# Designing a minibinder against enamine/imine deaminase

A histidine sits in the middle of this site on enamine/imine deaminase, on a helix it shares with charged and polar neighbours. A second helix and nearby loops complete the surface, which a 70-residue minibinder meets with its strands and loops. All structures and binding changes here are computed, and none is measured.

Target: MKTIINTVNAPAAIGPYSQANLANGVLYISGQIPVDPATGKLVEGIEKETHQVMKNLEAILTEAGMTFKNVVKASIFLKSMDDFAVMNDIYASYLDAESFPARETVQVSCLPKNVDIEISMIAHQD

Starting binder: GRRLKVEVTIRKYRGSEGDLKANVSVRVTIDDKLVENDLEVVPLDVEGKKVRIVIEVDERGNVRIRHEVE

This is the structural model for those sequences.
């Protein structure tokens, strides 16, 4: 009773996970790291990294027929809280201020491929 | 027939030093295959000067993004 979401416009799933699963109108998106979906290479620097992560999430939402307005929860993982302000401004630039999702942001010791940011999202189809 | 699609987005944001910047993102798809995804950060706090963004895309989908402040 779930639909696996897969798009070439986001990094290919290279492990035991899907890019996202859609079940009962709810989209569960795997945490996105700043991988360039065309080359499989990392984008470097927190500003470019955050933009790439948001573009990866957007591609997955679009494949499911959704936009950022459908997002009800975002989980943000940072390697350093020194990056919070610039991350937050970039993140906000992709969203509608009248429809912000619930959110947590936490600092972690390490992220896959030693990146500076990872974001996962849960979206709900109207 | 080859189907070339070029998608360009520009988003403003404030960088780590509070400076106004834009991210220029270009995606190129050929026959439904993503062949290029490129990003360029462009300054916008340029004291009344112009910022010129040049995006070049060839028939194979290769992209070059650059900017000049004048």
């Amino acid at each position: 009773m779930k639909t696996i979401i897969n798009t070439v416009n986001a990094p290919a799933a290279i492990g035991p996970y899907s890019q996202a699963n859609l079940a009962n109108g709810v989209l569960y998106i795997s945490g996105q790291i700043p991988v360039d979906p065309a080359t499989g290479k990392l984008v470097e620097g927190i500003e470019k990294e955050t933009h790439q992560v948001m573009k990866n999430l957007e591609a997955i939402l679009t494949e499911a027929g959704m936009t950022f307005k459908n997002v009800v929860k975002a989980s943000i993982f940072l390697k350093s809280m020194d990056d919070f302000a610039v991350m937050n401004d970039i993140y906000a630039s992709y969203l509608d201020a009248e429809s912000f999702p619930a959110r947590e942001t936490v600092q972690v010791s390490c992220l896959p491929k030693n990146v500076d940011i990872e974001i996962s999202m849960i979206a709900h189809q109207d | 027939g080859r189907r070339l699609k070029v998608e360009v987005t520009i988003r403003k944001y404030r960088g780590s030093e509070g400076d106004l910047k834009a991210n220029v993102s270009v995606r190129v798809t050929i026959d439904d295959k993503l062949v290029e995804n490129d990003l360029e950060v462009v300054p916008l706090d340029v004291e009344g000067k112009k910022v010129r963004i040049v995006i070049e895309v060839d028939e194979r989908g290769n992209v070059r993004i650059r900017h000049e402040v004048e």

Each design makes substitutions in the parent, the best binder up to that point, and is compared with it.

## The strands facing the target helices

With glutamine in place of Arg11 and lysine in place of Tyr13, predicted binding is worse. In the parent, strand 1's Arg11 forms a salt bridge with target Glu58, hydrogen-bonds to the Ser93 backbone and rests on Tyr94. Tyr13 hydrogen-bonds to target Glu47 and lies against His51 and Ile90. The variant has no reliable pose, and either substitution could be responsible.

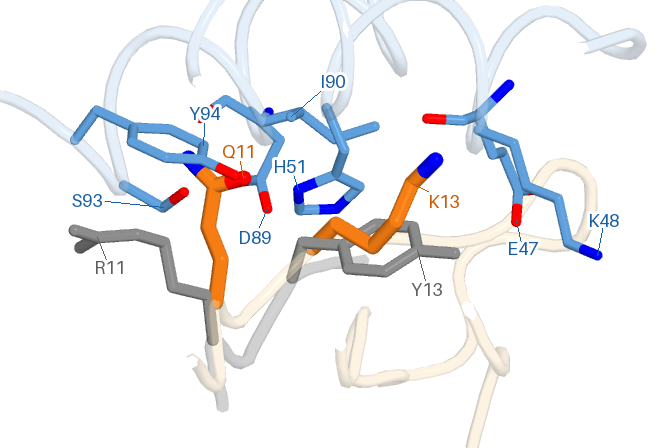
Gln11 and Lys13 overlaid on the parent's pose near target Glu47, His51 and Tyr94, with old side chains gray, new ones orange and target residues blue. Throughout, dashed lines are the polar contacts of just the one model drawn; the discussion ignores those that don't recur across predictions.

Next is histidine in place of Arg11, and the predicted verdict is an impaired binder. Histidine is shorter and mostly neutral, so it may not replace the bridge to target Glu58 in this parent, though the pose is too uncertain to tell.

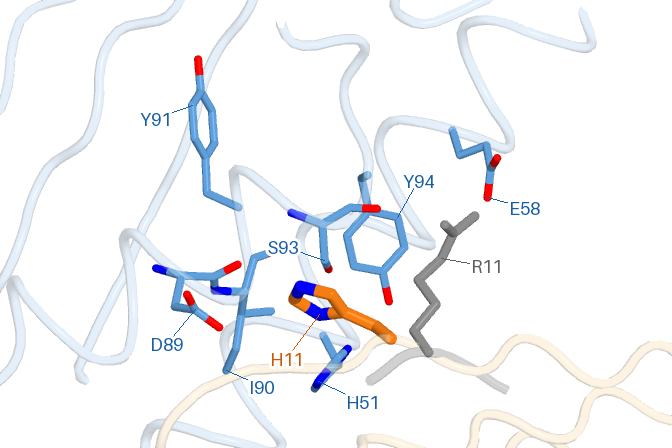
Histidine in place of Arg11, overlaid on the parent's pose near target Glu58, Ser93 and Tyr94.

With tryptophan in place of Ser25, the binder likely ranks below the parent. This strand 2 serine only grazes target Lys55. A large ring may be hard to accommodate among its present neighbours, but no dependable pose emerges to show that.

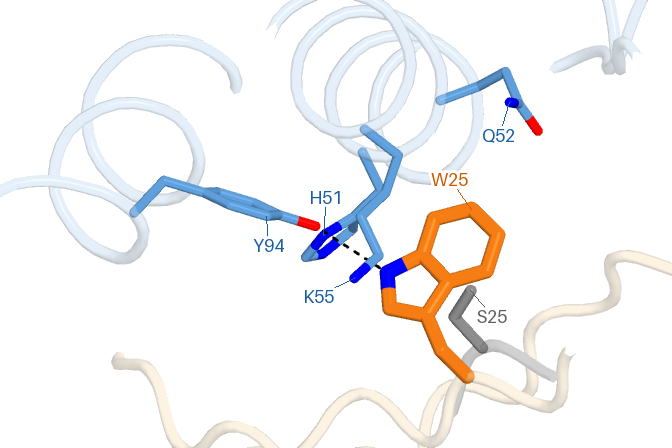
Tryptophan in place of Ser25, with target His51, Gln52 and Lys55.

The design with leucine in place of Tyr13 and phenylalanine in place of Leu39 looks like a worse binder in the prediction. Leucine cannot make the tyrosine's hydrogen bond to target Glu47, while phenylalanine adds bulk where strand 4 meets target Gln52. The placement is uncertain, and the two effects cannot be separated.

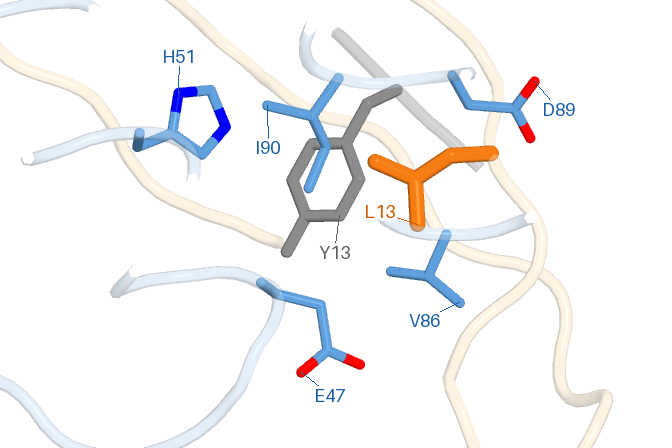
Leucine in place of Tyr13, with target Glu47, His51 and Ile90.

Glutamine in place of Glu40 brings predicted binding down. This strand 4 glutamate has no steady target contact in the parent, and the variant docks ambiguously, so contacts do not explain the loss. Its charge may help attract the nearby target Lys48.

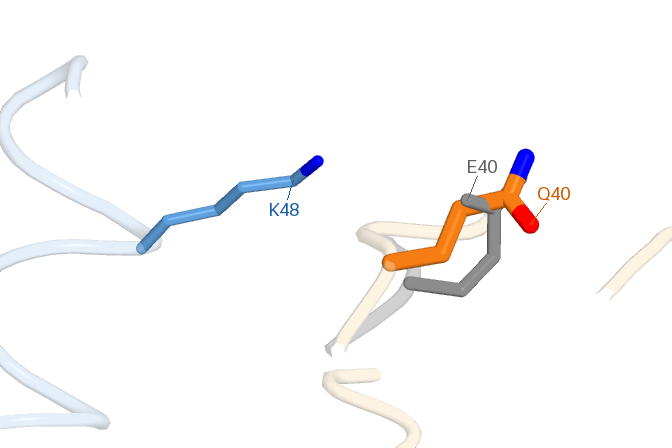
Glutamine in place of Glu40, overlaid on the parent's pose beside target Lys48.

Predicted affinity falls with histidine in place of Lys21. The strand 2 lysine lies along target Glu47 and forms a salt bridge with it. The variant's pose is unresolved, but histidine probably lacks the reach and charge for that job.

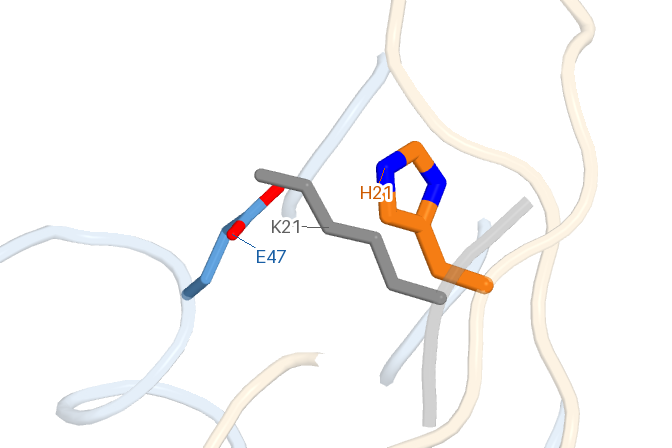
Histidine in place of Lys21, beside target Glu47.

With phenylalanine in place of Arg11, modelled binding is worse, and the pose is again uncertain. Phenylalanine could in principle lie against target Tyr94, but its side chain offers nothing polar to Ser93 or Glu58. The starting binder remains the parent.

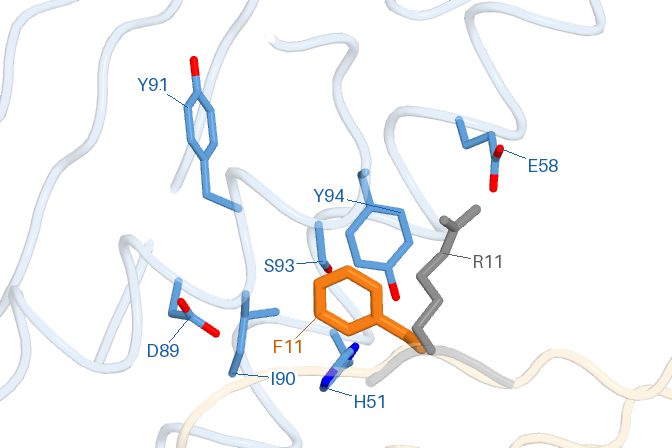
Phenylalanine in place of Arg11, overlaid on the parent's pose near target Glu58, Ser93 and Tyr94.

## The loop near target Val86 and the neighbouring strands

For leucine in place of both Gly15 and Arg27, the predicted verdict is an improved binder. The loop glycine barely reaches target Glu47 and Val86, whereas Leu15 settles against Val86. On strand 2, Leu27 gives up arginine's hydrogen bond to the target Asn9 backbone and makes no steady contact.

Binder Ser16 switches its hydrogen bonding from target Glu47 to Asp89, binder Arg14 releases Asp89, and binder Glu40 gains a salt bridge with target Lys48. The new hydrophobic contact is a plausible cause, but neither leucine is tested alone. Both carry forward.

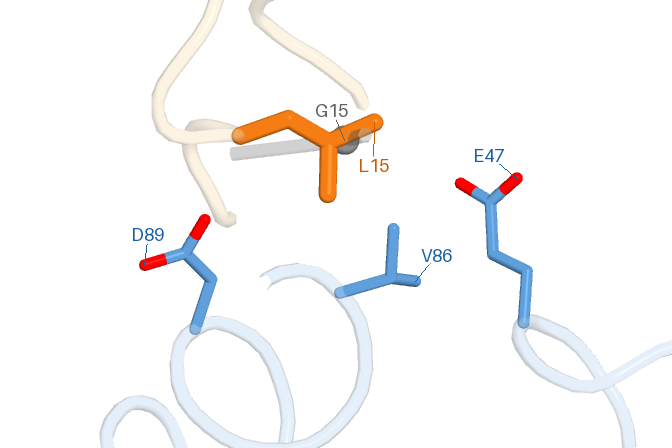
Leucine in place of Gly15 near target Glu47, Val86 and Asp89, with the earlier binder overlaid on the variant's pose.

With threonine in place of Asn23, the binder likely ranks below its parent. Asn23, on strand 2, rests against target His51. Threonine branches close to the backbone and might crowd that ring, although there is no trustworthy pose to check.

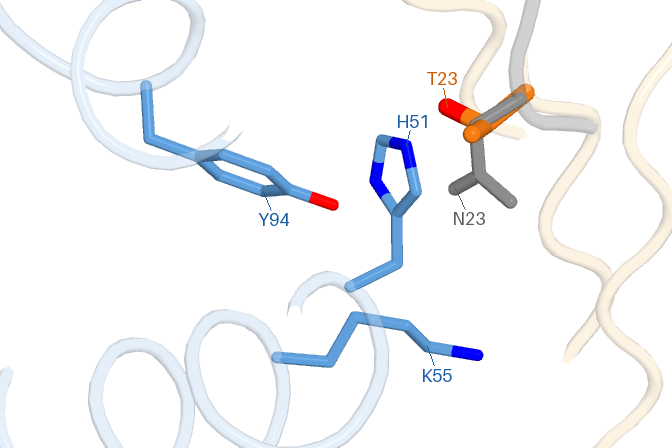
Threonine in place of Asn23, with target His51, Lys55 and Tyr94.

The design with aspartate in place of Lys21 and isoleucine in place of Val35 looks far worse in predicted binding, and has no settled pose. Val35, on strand 3, only brushes target Ala38. Aspartate turns the salt-bridge partner of target Glu47 into a like charge, making it the likelier culprit, though it is not isolated.

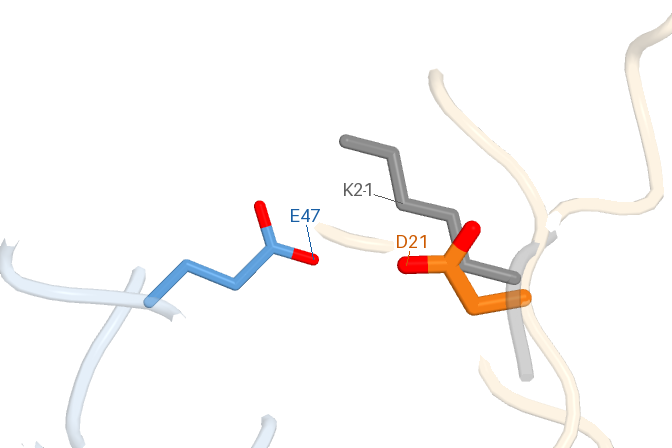
Aspartate in place of Lys21, beside target Glu47.

Histidine in place of Arg11, together with alanine in place of Asn23, brings predicted binding up. His11 hydrogen-bonds to target Ser93 and lies against Ser93 and Tyr94, much as arginine does in this parent. Ala23 keeps the contact with target His51. Binder Leu15 now also reaches target Ile90, while binder Lys21, Leu39 and Val41 lose packing against target Glu47, Gln52 and Lys48, respectively.

Histidine alone hurt the starting binder, so context seems to matter. Here arginine already lacks its Glu58 bridge, and the smaller alanine may let the sheet settle differently. Both substitutions are kept.

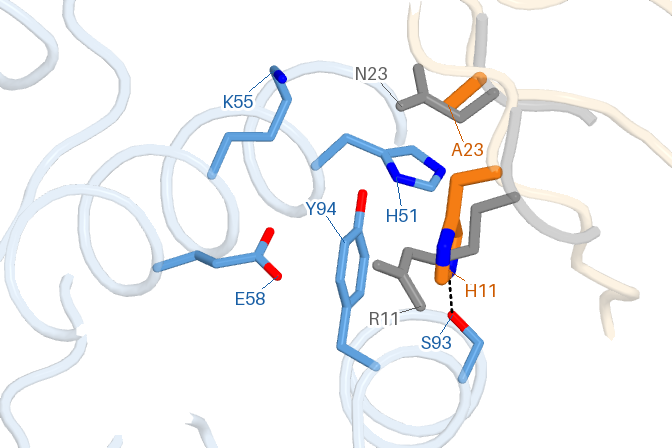
Histidine in place of Arg11 and alanine in place of Asn23, with target His51, Ser93 and Tyr94.

## Around target Pro37, Lys55 and Lys48

Predicted affinity rises with tyrosine in place of Asn37. The loop asparagine touches target Asp36 and Pro37, while tyrosine lies against Pro37 and Gln52. Aromatic rings pack well on proline, which may outweigh binder Ser25 losing target Lys55 and binder Leu39 losing target Lys48. Tyr37 joins the parent.

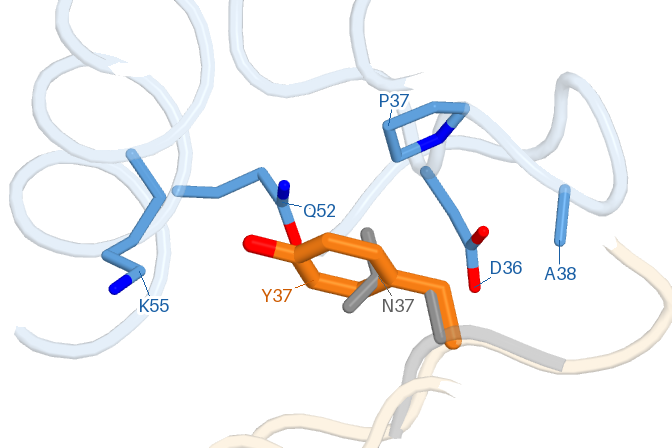
Tyrosine in place of Asn37, with target Asp36, Pro37 and Gln52.

With alanine in place of Val41, modelled binding is far worse. The strand 4 valine presses against target Glu47, which alanine hardly reaches, and binder Leu15 also loses target Val86. Valine suits a strand better than alanine does, so it may support the sheet as well as fill space.

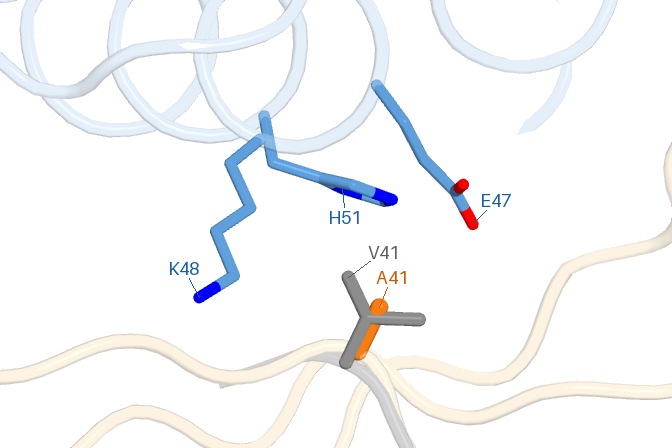
Alanine in place of Val41, with target Glu47, Lys48 and His51.

For proline in place of Asp38, the predicted verdict is an improved binder. The loop aspartate has no steady contact, and proline only skims target Asp36 and Lys55. However, binder Ser25 regains its hydrogen bond and packing with Lys55, and binder Tyr37 shifts from target Gln52 to Lys55. Proline may stiffen the loop, and it removes a negative charge near target Asp36. It carries forward.

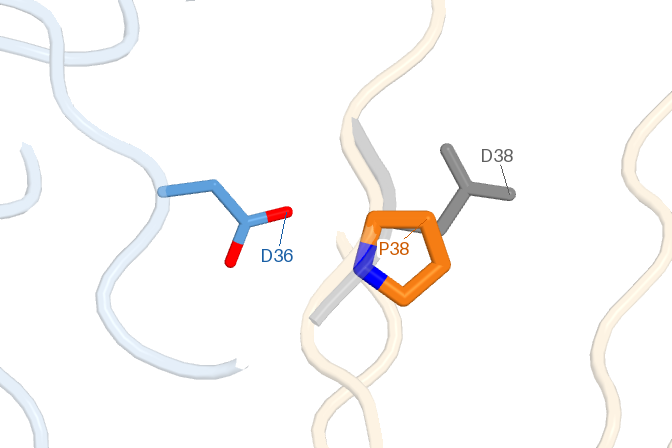
Proline in place of Asp38, beside target Asp36.

With tryptophan in place of Ser25 and alanine in place of Glu36, the binder likely ranks above its parent. Serine's hydrogen bond to target Lys55 gives way to a broad ring spanning His51, Gln52 and Lys55. Position 36, on strand 3, barely meets target Ala38 either way. Binder Val41 moves from target Glu47 to Lys48, and binder Leu39 loses target Lys55.

Tryptophan alone hurt the starting binder, so any benefit from it presumably depends on Ala36 or on earlier substitutions, perhaps the smaller neighbour Ala23. Both substitutions are kept.

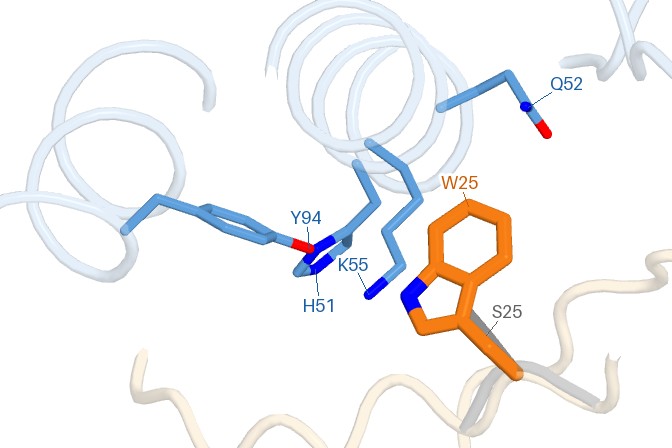
Tryptophan in place of Ser25, with target His51, Gln52, Lys55 and Tyr94.

The design with glutamate in place of Pro38 looks like a worse binder in the prediction. Proline only brushes target Asp36, while glutamate puts a like charge close to it. Binder Tyr37 regains target Gln52, but repulsion and a looser loop probably cost more. This fits the earlier gain from replacing aspartate here.

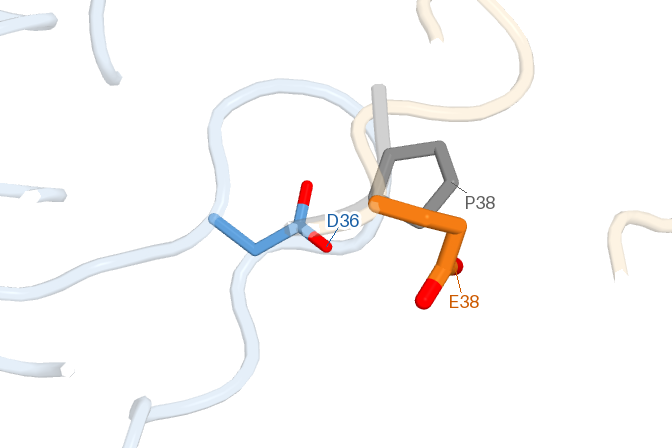
Glutamate in place of Pro38, beside target Asp36.

## The edges of the interface

Phenylalanine in place of Leu27, with glutamate in place of Leu34, brings predicted binding far down and leaves no credible pose. Leu27 hardly touches target Asn9, but Leu34, on strand 3, nestles against target Val8, Pro37 and Ala38. A charge in that nonpolar patch is the more obvious problem, though phenylalanine may contribute.

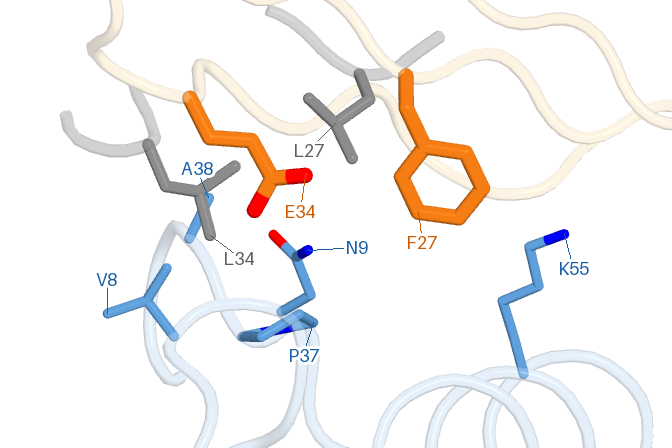
Phenylalanine in place of Leu27 and glutamate in place of Leu34, overlaid on the parent's pose near target Val8, Asn9, Pro37 and Ala38.

Predicted affinity drops sharply with tyrosine in place of Lys21 and leucine in place of Glu40. The parent's Lys21 pairs with target Glu47, and its Glu40 with target Lys48. Neither replacement can form a salt bridge, and the complex cannot be placed reliably. The shares are unknown, but removing either charge alone also hurt the starting binder.

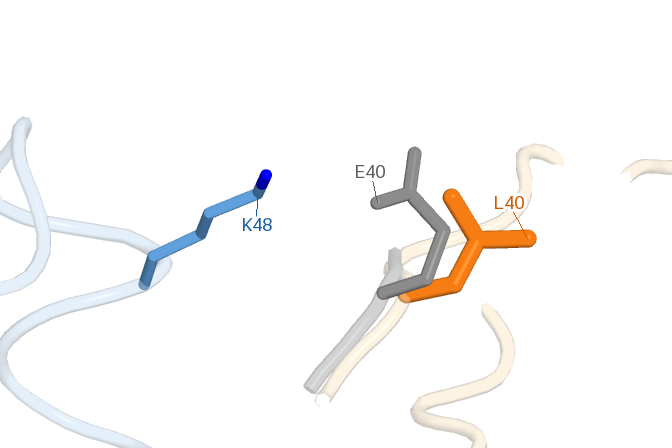
Leucine in place of Glu40, overlaid on the parent's pose beside target Lys48.

## What this target wants from a binder

The best design carries His11, Leu15, Ala23, Trp25, Leu27, Ala36, Tyr37 and Pro38. Its modelled interface is confident, and it is predicted to bind far better than the starting binder.

Final binder: GRRLKVEVTIHKYRLSEGDLKAAVWVLVTIDDKLVAYPLEVVPLDVEGKKVRIVIEVDERGNVRIRHEVE

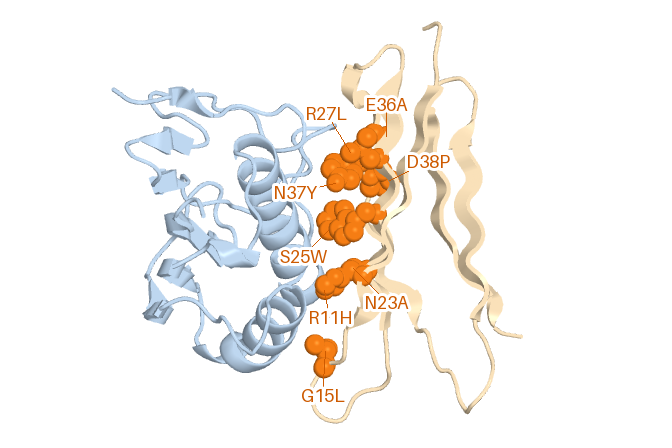
The final complex, with the target pale blue, the binder pale orange and side chains that differ from the start as orange spheres.

The predictions favor surrounding target His51 with binder Tyr13, a small Ala23, Trp25 and Leu39. Tyr13 also hydrogen-bonds to target Glu47, and Trp25 extends over Gln52 and Lys55. Beside this centre, they favor complementary charges, with binder Lys21 facing target Glu47 and binder Glu40 facing target Lys48, supported by the bulk of binder Val41.

On the second helix, the favored arrangement has hydrophobic Leu15 against target Val86 and Ile90, with hydrogen bonds from Ser16 to target Asp89 and from His11 to target Ser93. At the target's loops, it has nonpolar Leu34 and aromatic Tyr37 against target Pro37, with proline at binder position 38.

The predictions argue against acidic residues at binder position 38 and probably 21 and 34, against removing the charges at 21 or 40, and against shrinking Val41 to alanine. His11 and Trp25 appear only in improved designs that carry other substitutions, so they are favored as part of this combination.